# Reading a nanobody interface, mutation by mutation

Our target, from an Fe/B12 periplasmic-binding domain-containing protein: MAIYTPGPFRLVTVNNAPERAKYVIGRVIDGLKDRYEIEYVGNCDGPHEVETKVMSLQPDILCCASMWTAEESEGMIETARGIRPNIKTHAIPYGLQVAKGPEAIVEHLKDQIPRLLG

Our starting binder, a 122-residue nanobody: QVQLQESGGGLVQPGGSLRLSCAASGFTFSYYVMSWVRQAPGEGREWVSAITGETQIAYYADSVKGRFTIARDNVKNTLYLLMDSLKSDDTAVYYCARGTIAPDQLELIKIWGQGTQVTVSS

Backbone model:
């Protein structure tokens, strides 16, 4: 058993389907629980909520769901970094869930989040 | 195409006032932190003030607090800087910029205007 589990890292998503986000993130957090303590603290329904949620929730991680184009995710990341310069950010590739389903998203994030957190 | 265009600079006497404007186009203005950054002759760029997008919370460098007011009009996509009680030390090119409430993170800014000259002189 690991004696040390880094965290907690506070995670916010940008996803227009908040129940799907909660399900996927719950799976990711469970899959990484022996390595990282991650708290899912909220969701933005779209770019219009990013500023408010980043200010109020002070997250460590912003994750943009696969429904956003690269340009949309870049803008949301820029908004988040404008408020919290050191926020860790990840944009899931546009269209990944449509192409490969939600299990592919879970596996993608289980691979990518450790790379953000080190 | 994302563009920022400043106007309103000029020559003003110490103690005077000036209002800078920045017209923004090519992006959803209300989603972004906007800032003013200035550069005096022979100096590096100095973050002056920033204002958040929808929430419109204003932040100021200590050197300008109480004298400068940042504002934005999200209908007209325009950023403003009202400068009162101007001093010779305020002489600089003033740039409109997209991003950051953090004064030490100017490298995060990718979108800049061309700048407008403010000269405070007797």
């Amino acid at each position: 058993m690991a004696i040390y589990t880094p965290g907690p890292f506070r995670l916010v998503t940008v996803n227009n389907a908040p129940e799907r986000a909660k399900y996927v993130i719950g799976r990711v957090i469970d899959g990484l629980k022996d390595r990282y303590e991650i708290e899912y603290v909220g969701n933005c329904d779209g770019p219009h909520e990013v500023e408010t949620k980043v200010m109020s929730l002070q997250p460590d991680i912003l994750c943009c769901a696969s429904m956003w184009t690269a340009e949309e995710s870049e803008g949301m990341i820029e908004t988040a970094r404008g408020i919290r310069p050191n926020i860790k950010t990840h944009a899931i590739p546009y269209g990944l869930q449509v192409a490969k389903g939600p299990e592919a998203i879970v596996e993608h994030l289980k691979d990518q989040i450790p790379r953000l957190l080190g | 195409q994302v563009q920022l265009q400043e106007s309103g600079g000029g020559l003003v006497q110490p103690g005077g006032s000036l209002r800078l404007s920045c017209a923004a186009s090519g992006f959803t203005f209300s989603y972004y932190v906007m800032s003013w950054v200035r550069q005096a002759p022979g100096e590096g760029r100095e973050w002056v003030s920033a204002i958040t997008g929808e929430t419109q919370i204003a932040y100021y460098a200590d050197s300008v607090k109480g004298r400068f007011t940042i504002a934005r009009d999200n209908v007209k996509n325009t950023l403003y800087l009202l400068m009162d009680s101007l001093k010779s030390d305020d002489t600089a090119v003033y740039y409109c910029a997209r991003g950051t409430i953090a004064p030490d993170q100017l490298e995060l800014i990718k979108i800049w205007g061309q700048g407008t000259q403010v000269t405070v002189s007797s």

The site is mostly helical. The binder's CDR1 loop lies across target Pro47, His48 and the stretch from Gly75 to Ile83. CDR2 meets target Glu51 and Met55, while CDR3 reaches target Glu78, Gly82, Ile83 and the loop residue Pro85. Numbering runs sequentially along each chain, without an antibody scheme.

Every structure and binding effect here is computed rather than measured. We compare each candidate with the incumbent, the best design so far, from which it is made.

## 1. L108W

Does L108W make this nanobody a weaker binder?

Prediction: No, a stronger one, and it becomes the incumbent. In CDR3, Leu108 rests against target Pro85, whereas tryptophan only grazes target Arg81. Binder Thr100, however, now meets target Gly82 and hydrogen-bonds to its backbone, so the benefit may be indirect.

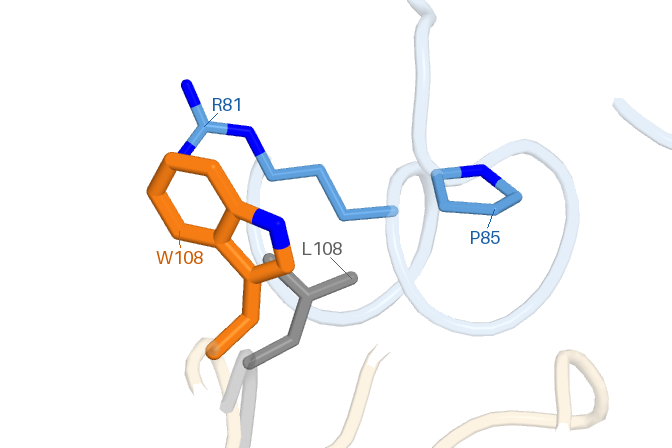
L108W, with the old side chain gray, the new one orange, and target Arg81 and Pro85 blue. Here and below, any dashes link polar atoms that lie close in one sampled model; a bond that most other predictions lack is treated as absent in the text.

## 2. T100L

After T100L, how well does the nanobody bind?

Prediction: Probably far less well than before. Leucine keeps this CDR3 position against target Gly82 but has no hydroxyl for the hydrogen bond. Contact alone seems a poor substitute.

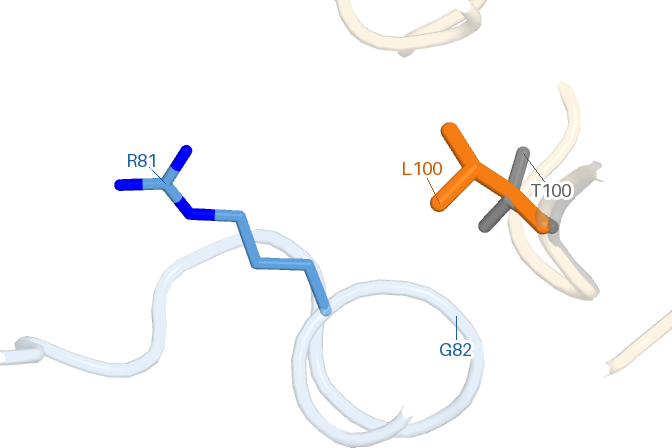
T100L beside target Arg81 and Gly82.

## 3. G53H

Does G53H reduce affinity for the target?

Prediction: Yes, affinity seems to fall sharply. In CDR2, Gly53 hydrogen-bonds through its backbone to target Glu51. The histidine candidate cannot be placed reliably, so crowding by the ring is only a possible explanation.

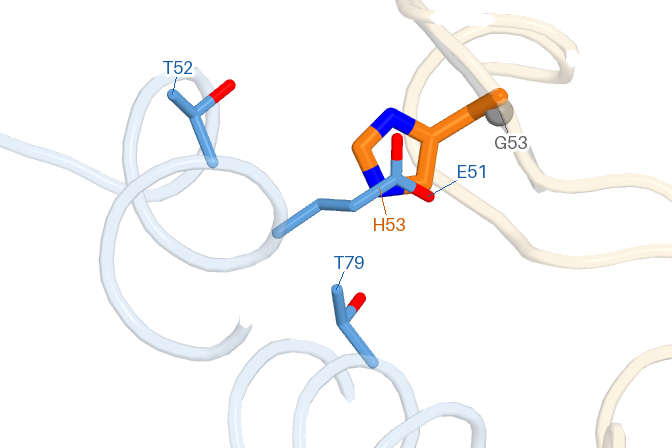
G53H laid onto the incumbent's pose, near target Glu51, Thr52 and Thr79.

## 4. Y31W/Y32L

Is Y31W/Y32L, in CDR1, harmful or helpful?

Prediction: Very harmful, apparently. Binder Trp31 retains target Pro47 and the backbone hydrogen bond to Thr79, but trades His48 for Gly75. Binder Leu32 touches target Glu78 and Thr79, where tyrosine touches Gly75 and Glu78. Contacts shift elsewhere too, and this pair alone cannot tell us which mutation is responsible.

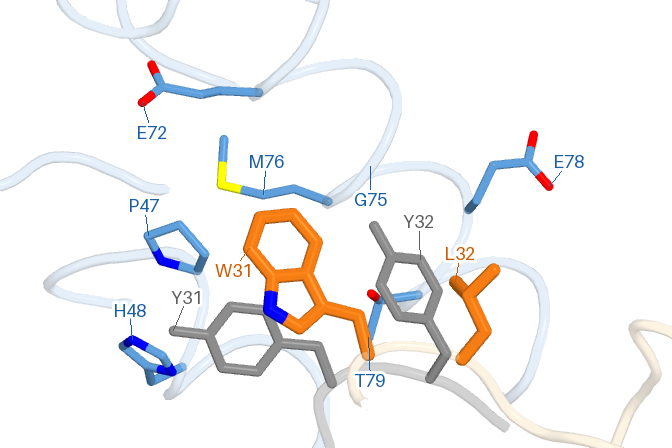
Y31W/Y32L among target residues including Pro47, His48, Gly75, Glu78 and Thr79.

## 5. Y31G

Does Y31G make for a weaker binder?

Prediction: Yes, much weaker. Glycine removes the ring that lies against target Pro47 and His48, and no dependable binding arrangement emerges. Aromatic rings often sit well on proline, so that lost surface may matter.

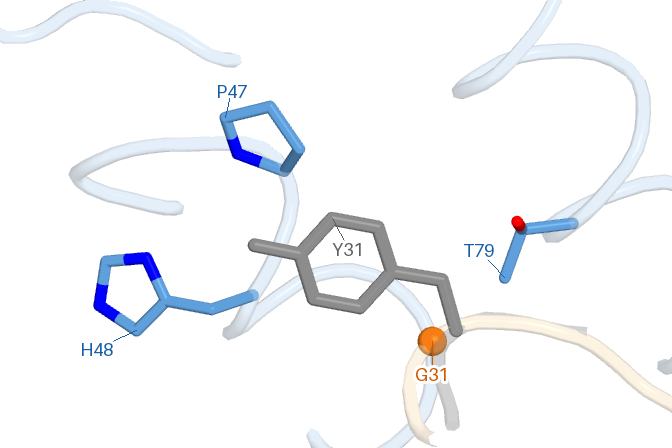
Y31G with target Pro47, His48 and Thr79.

## 6. Y32L

With Y32L alone, how well does the nanobody bind?

Prediction: Probably much less well. Binder Leu32 again exchanges target Gly75 for Thr79. Binder Tyr31, Val33 and Thr100 also lose their packing against target His48, Ile83 and Gly82, respectively, suggesting that tyrosine helps seat the loops. This mutation could account for candidate 4, leaving Y31W unresolved.

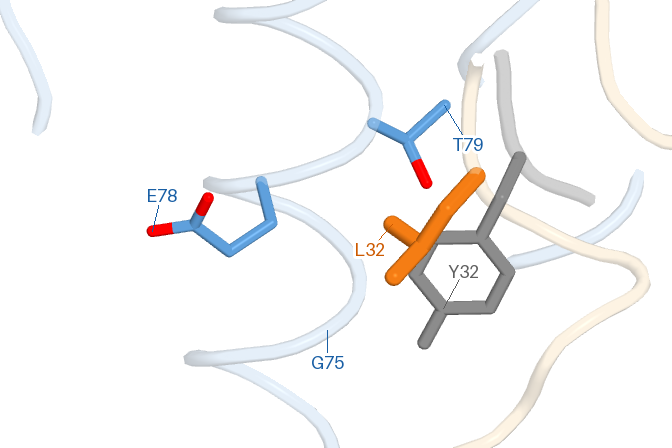
Y32L against target Gly75, Glu78 and Thr79.

## 7. T55Y

Does T55Y lower the binder's affinity?

Prediction: Yes, it seems to drop steeply. In CDR2, Thr55 hydrogen-bonds to target Glu51 through both backbone and side chain. Tyrosine leaves the docking uncertain, perhaps because its hydroxyl sits too far out to replace threonine's.

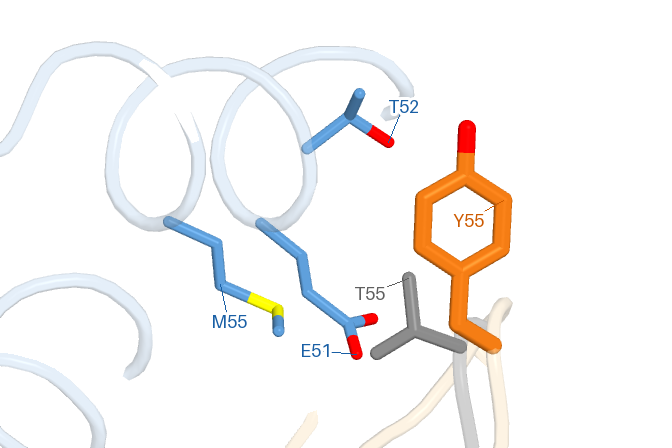
T55Y near target Glu51, Thr52 and Met55.

## 8. Y31S

Does Y31S harm or help?

Prediction: It apparently does great harm. Serine offers a hydroxyl but no ring to cover target Pro47 and His48, and the complex has no trustworthy geometry. Taken with glycine's result, this suggests that binder position 31 needs a broad side chain.

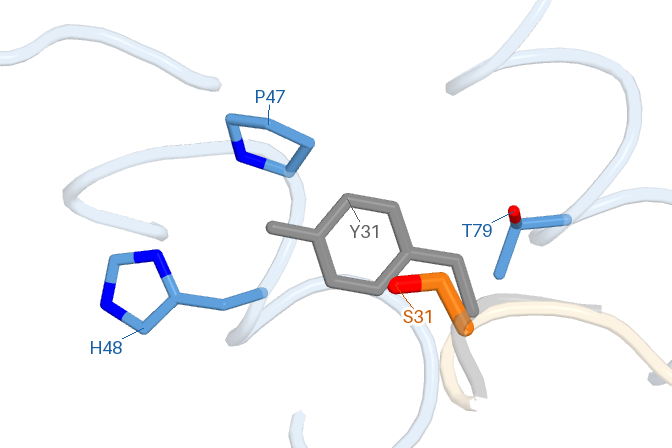
Y31S overlaid on the incumbent's pose, with target Pro47, His48 and Thr79.

## 9. G53S

Does G53S weaken binding?

Prediction: Yes, greatly. Even this small addition beside target Glu51 leaves the binder without a convincing placement. Since histidine also fares badly, Gly53 may supply a close fit or a backbone turn that other residues adopt poorly.

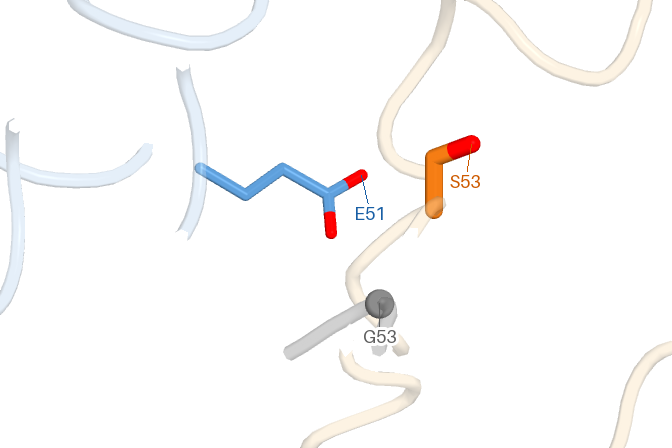
G53S next to target Glu51.

## 10. Q105N

After Q105N, how well does the candidate bind?

Prediction: Probably about as well as before. Glutamine and the shorter asparagine both hold this CDR3 position against target Pro85, which may explain the tolerance. The incumbent still carries only L108W.

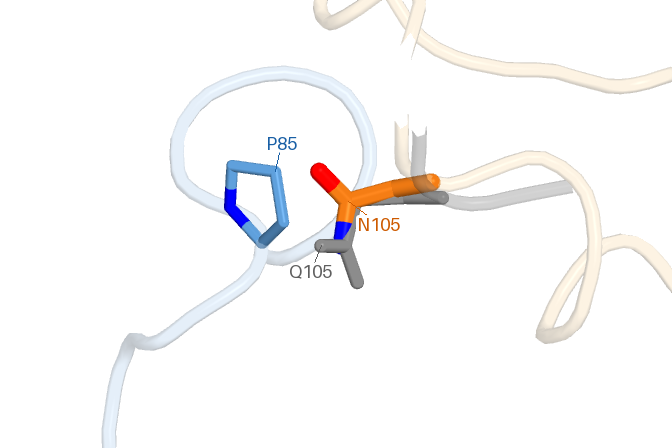
Q105N beside target Pro85.

## 11. T100A/A102S

Does T100A/A102S reduce affinity?

Prediction: Yes, seemingly by a wide margin. In CDR3, Ala100 lacks the hydroxyl that bonds to target Gly82, while Ser102 adds polarity where alanine meets target Pro85. Either could hurt, and the modelled complex is too uncertain to show new contacts.

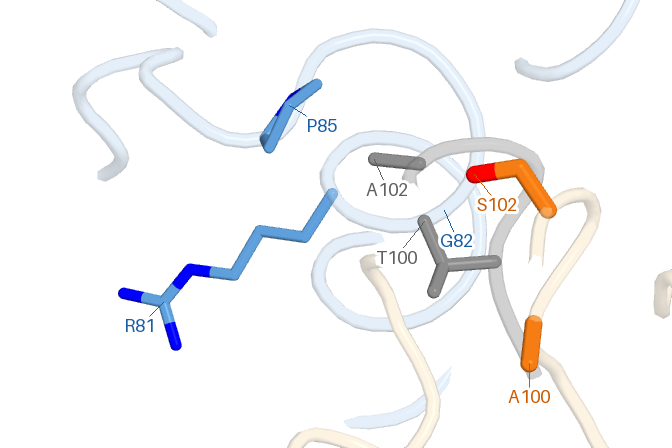
T100A/A102S with target Arg81, Gly82 and Pro85.

## 12. T100L/Q105G

Is T100L/Q105G harmful or helpful?

Prediction: Very harmful, apparently. The binder gives up both the hydroxyl facing target Gly82 and a side chain touching Pro85, and its position becomes unclear. T100L is already very costly alone, so we learn little about Q105G.

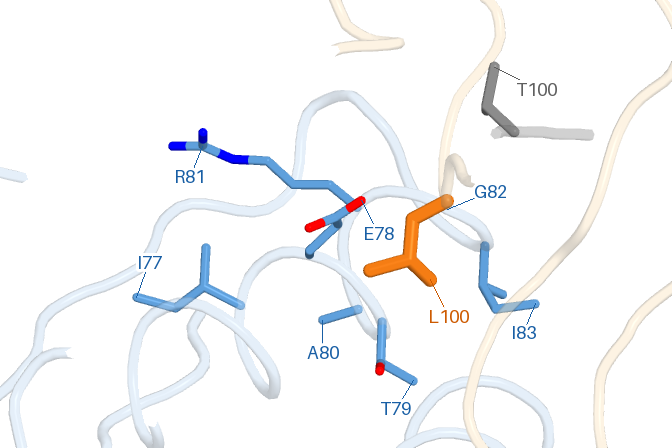
T100L laid onto the incumbent's pose, along target Ile77 to Ile83.

## 13. E54I

Does E54I make the nanobody a weaker binder?

Prediction: No, a stronger one. This CDR2 position keeps its backbone hydrogen bond to target Glu51, and isoleucine adds packing against the same residue. Removing a negative charge near that glutamate may also help. The incumbent is now E54I/L108W.

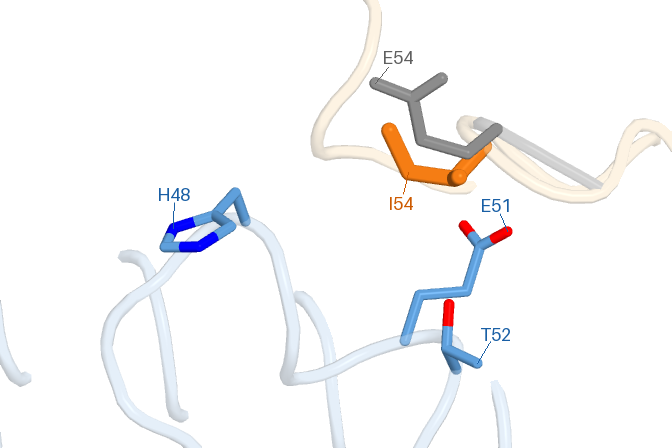
E54I near target His48, Glu51 and Thr52.

## 14. Y32R

How well does the nanobody bind after Y32R?

Prediction: Probably less well than before. Binder Tyr32 leans on target Glu78, and arginine replaces that contact with a salt bridge. Binder Arg98 already pairs with this glutamate, so a second charge may not repay the loss of the ring.

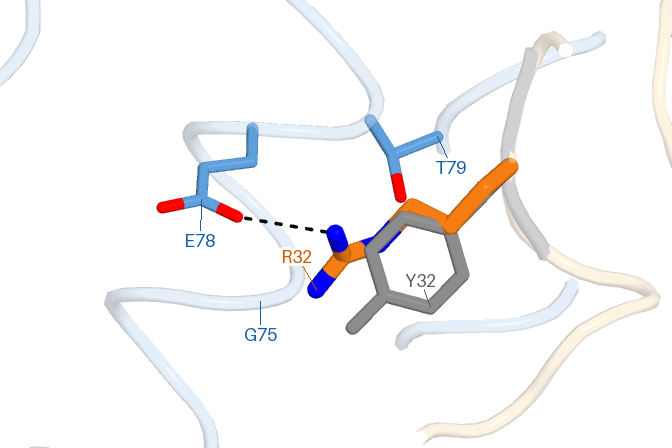
Y32R facing target Gly75, Glu78 and Thr79.

## 15. A102S/W108S

Does A102S/W108S cost the binder affinity?

Prediction: Yes, affinity seems to decrease. Binder Ser102 merely brushes target Pro85, where alanine packs. Binder Trp108, resting on target Arg81 in this incumbent, gives way to a serine with no lasting contact. Binder Thr100 also loses its hold on target Gly82. That fits a supporting role for tryptophan, though neither mutation is isolated.

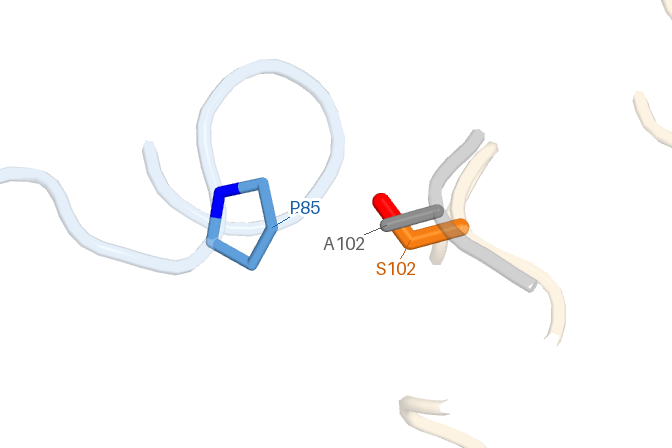
A102S beside target Pro85.

## 16. Y32T

Does Y32T hurt or help?

Prediction: It apparently hurts badly. Threonine loses tyrosine's contact with target Glu78 and finds no consistent partner, and gains elsewhere do not compensate. Leucine, arginine and threonine all fall short here, suggesting that tyrosine's flat shape suits this helix surface.

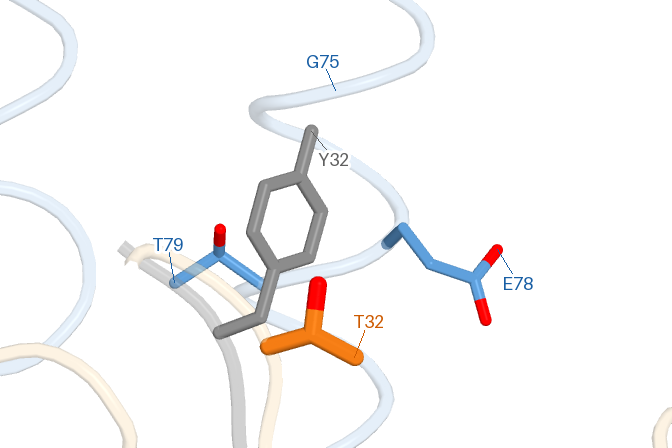
Y32T with target Gly75, Glu78 and Thr79.

## 17. I54H

Does I54H give a weaker binder?

Prediction: Yes, weaker. Histidine preserves both interactions with target Glu51 and adds a hydrogen bond to target Thr52, while binder Tyr32 picks up target Gly75. The contacts do not explain the decline.

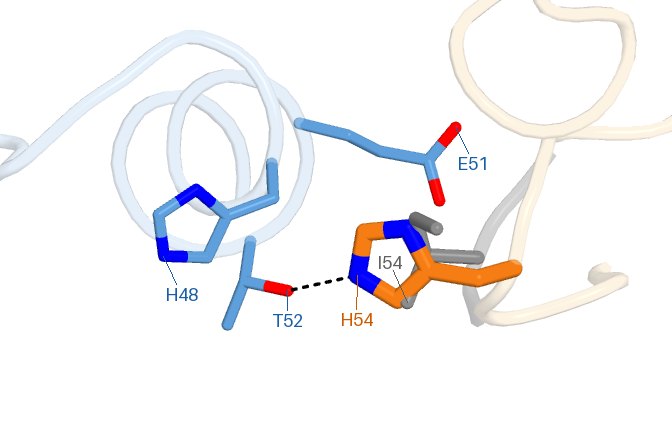
I54H near target His48, Glu51 and Thr52.

## 18. V33I/Q105N

After V33I/Q105N, how well does the nanobody bind?

Prediction: Probably better than before, and both mutations are kept. In CDR1, Ile33 reaches target Gly82 and Ile83, where the incumbent's valine reaches only Gly82. Binder Asn105 stays on target Pro85 and adds a hydrogen bond to the Arg81 backbone. Binder Tyr32 and Thr52 also gain packing against target Gly75 and Glu51, respectively. Q105N alone is neutral in an earlier incumbent, so the gain may come from V33I or from the combination.

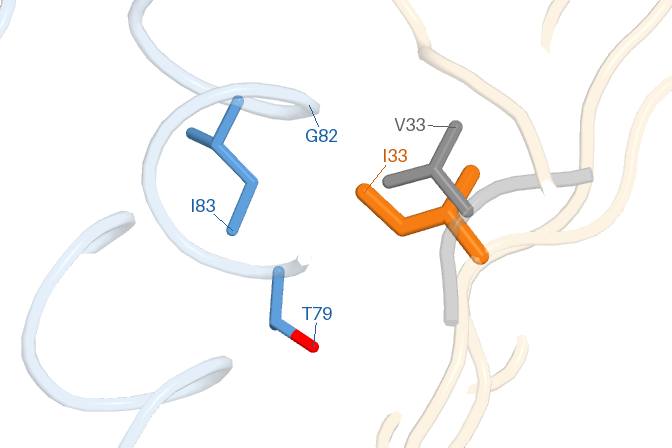
V33I against target Thr79, Gly82 and Ile83.

## What does this target want?

The best design overall carries V33I/E54I/Q105N/L108W. It is predicted to bind far better than the starting nanobody, with a confidently modelled interface.

Its sequence: QVQLQESGGGLVQPGGSLRLSCAASGFTFSYYIMSWVRQAPGEGREWVSAITGITQIAYYADSVKGRFTIARDNVKNTLYLLMDSLKSDDTAVYYCARGTIAPDNLEWIKIWGQGTQVTVSS

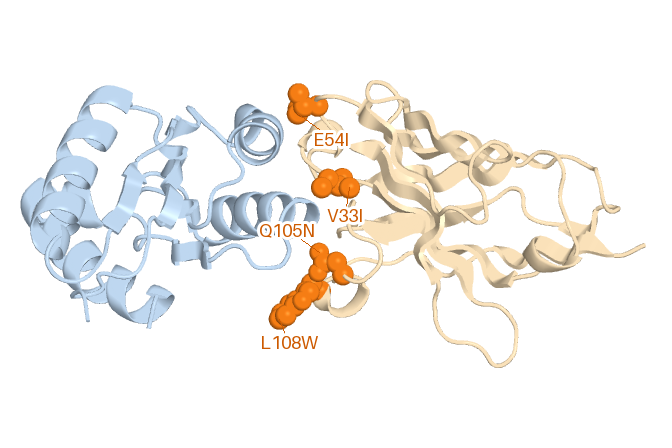
The final complex, target pale blue and binder pale orange, with the side chains changed by V33I/E54I/Q105N/L108W as orange spheres.

In CDR1, the predictions favor broad rings: Tyr31 over target Pro47 and His48, and Tyr32 over target Gly75 and Glu78. Beside them, hydrophobic Ile33 covers target Gly82 and Ile83.

In CDR2, they favor a backbone that hydrogen-bonds to target Glu51, with glycine at 53, nonpolar isoleucine at 54 and threonine's short hydroxyl-bearing side chain at 55.

In CDR3, they favor the Thr100 hydroxyl at target Gly82, possibly supported by Trp108, with Ala102 and an amide at 105 against target Pro85. Binder Arg98 pairs with target Glu78, and binder Ile101 bonds backbone to backbone with target Gly82, though neither is tested by mutation.

The predictions argue against replacing the binder's two CDR1 tyrosines with nonaromatic residues, adding a side chain at 53, or giving up the threonines at 55 and 100. They also caution that a new salt bridge or hydrogen bond need not improve a design.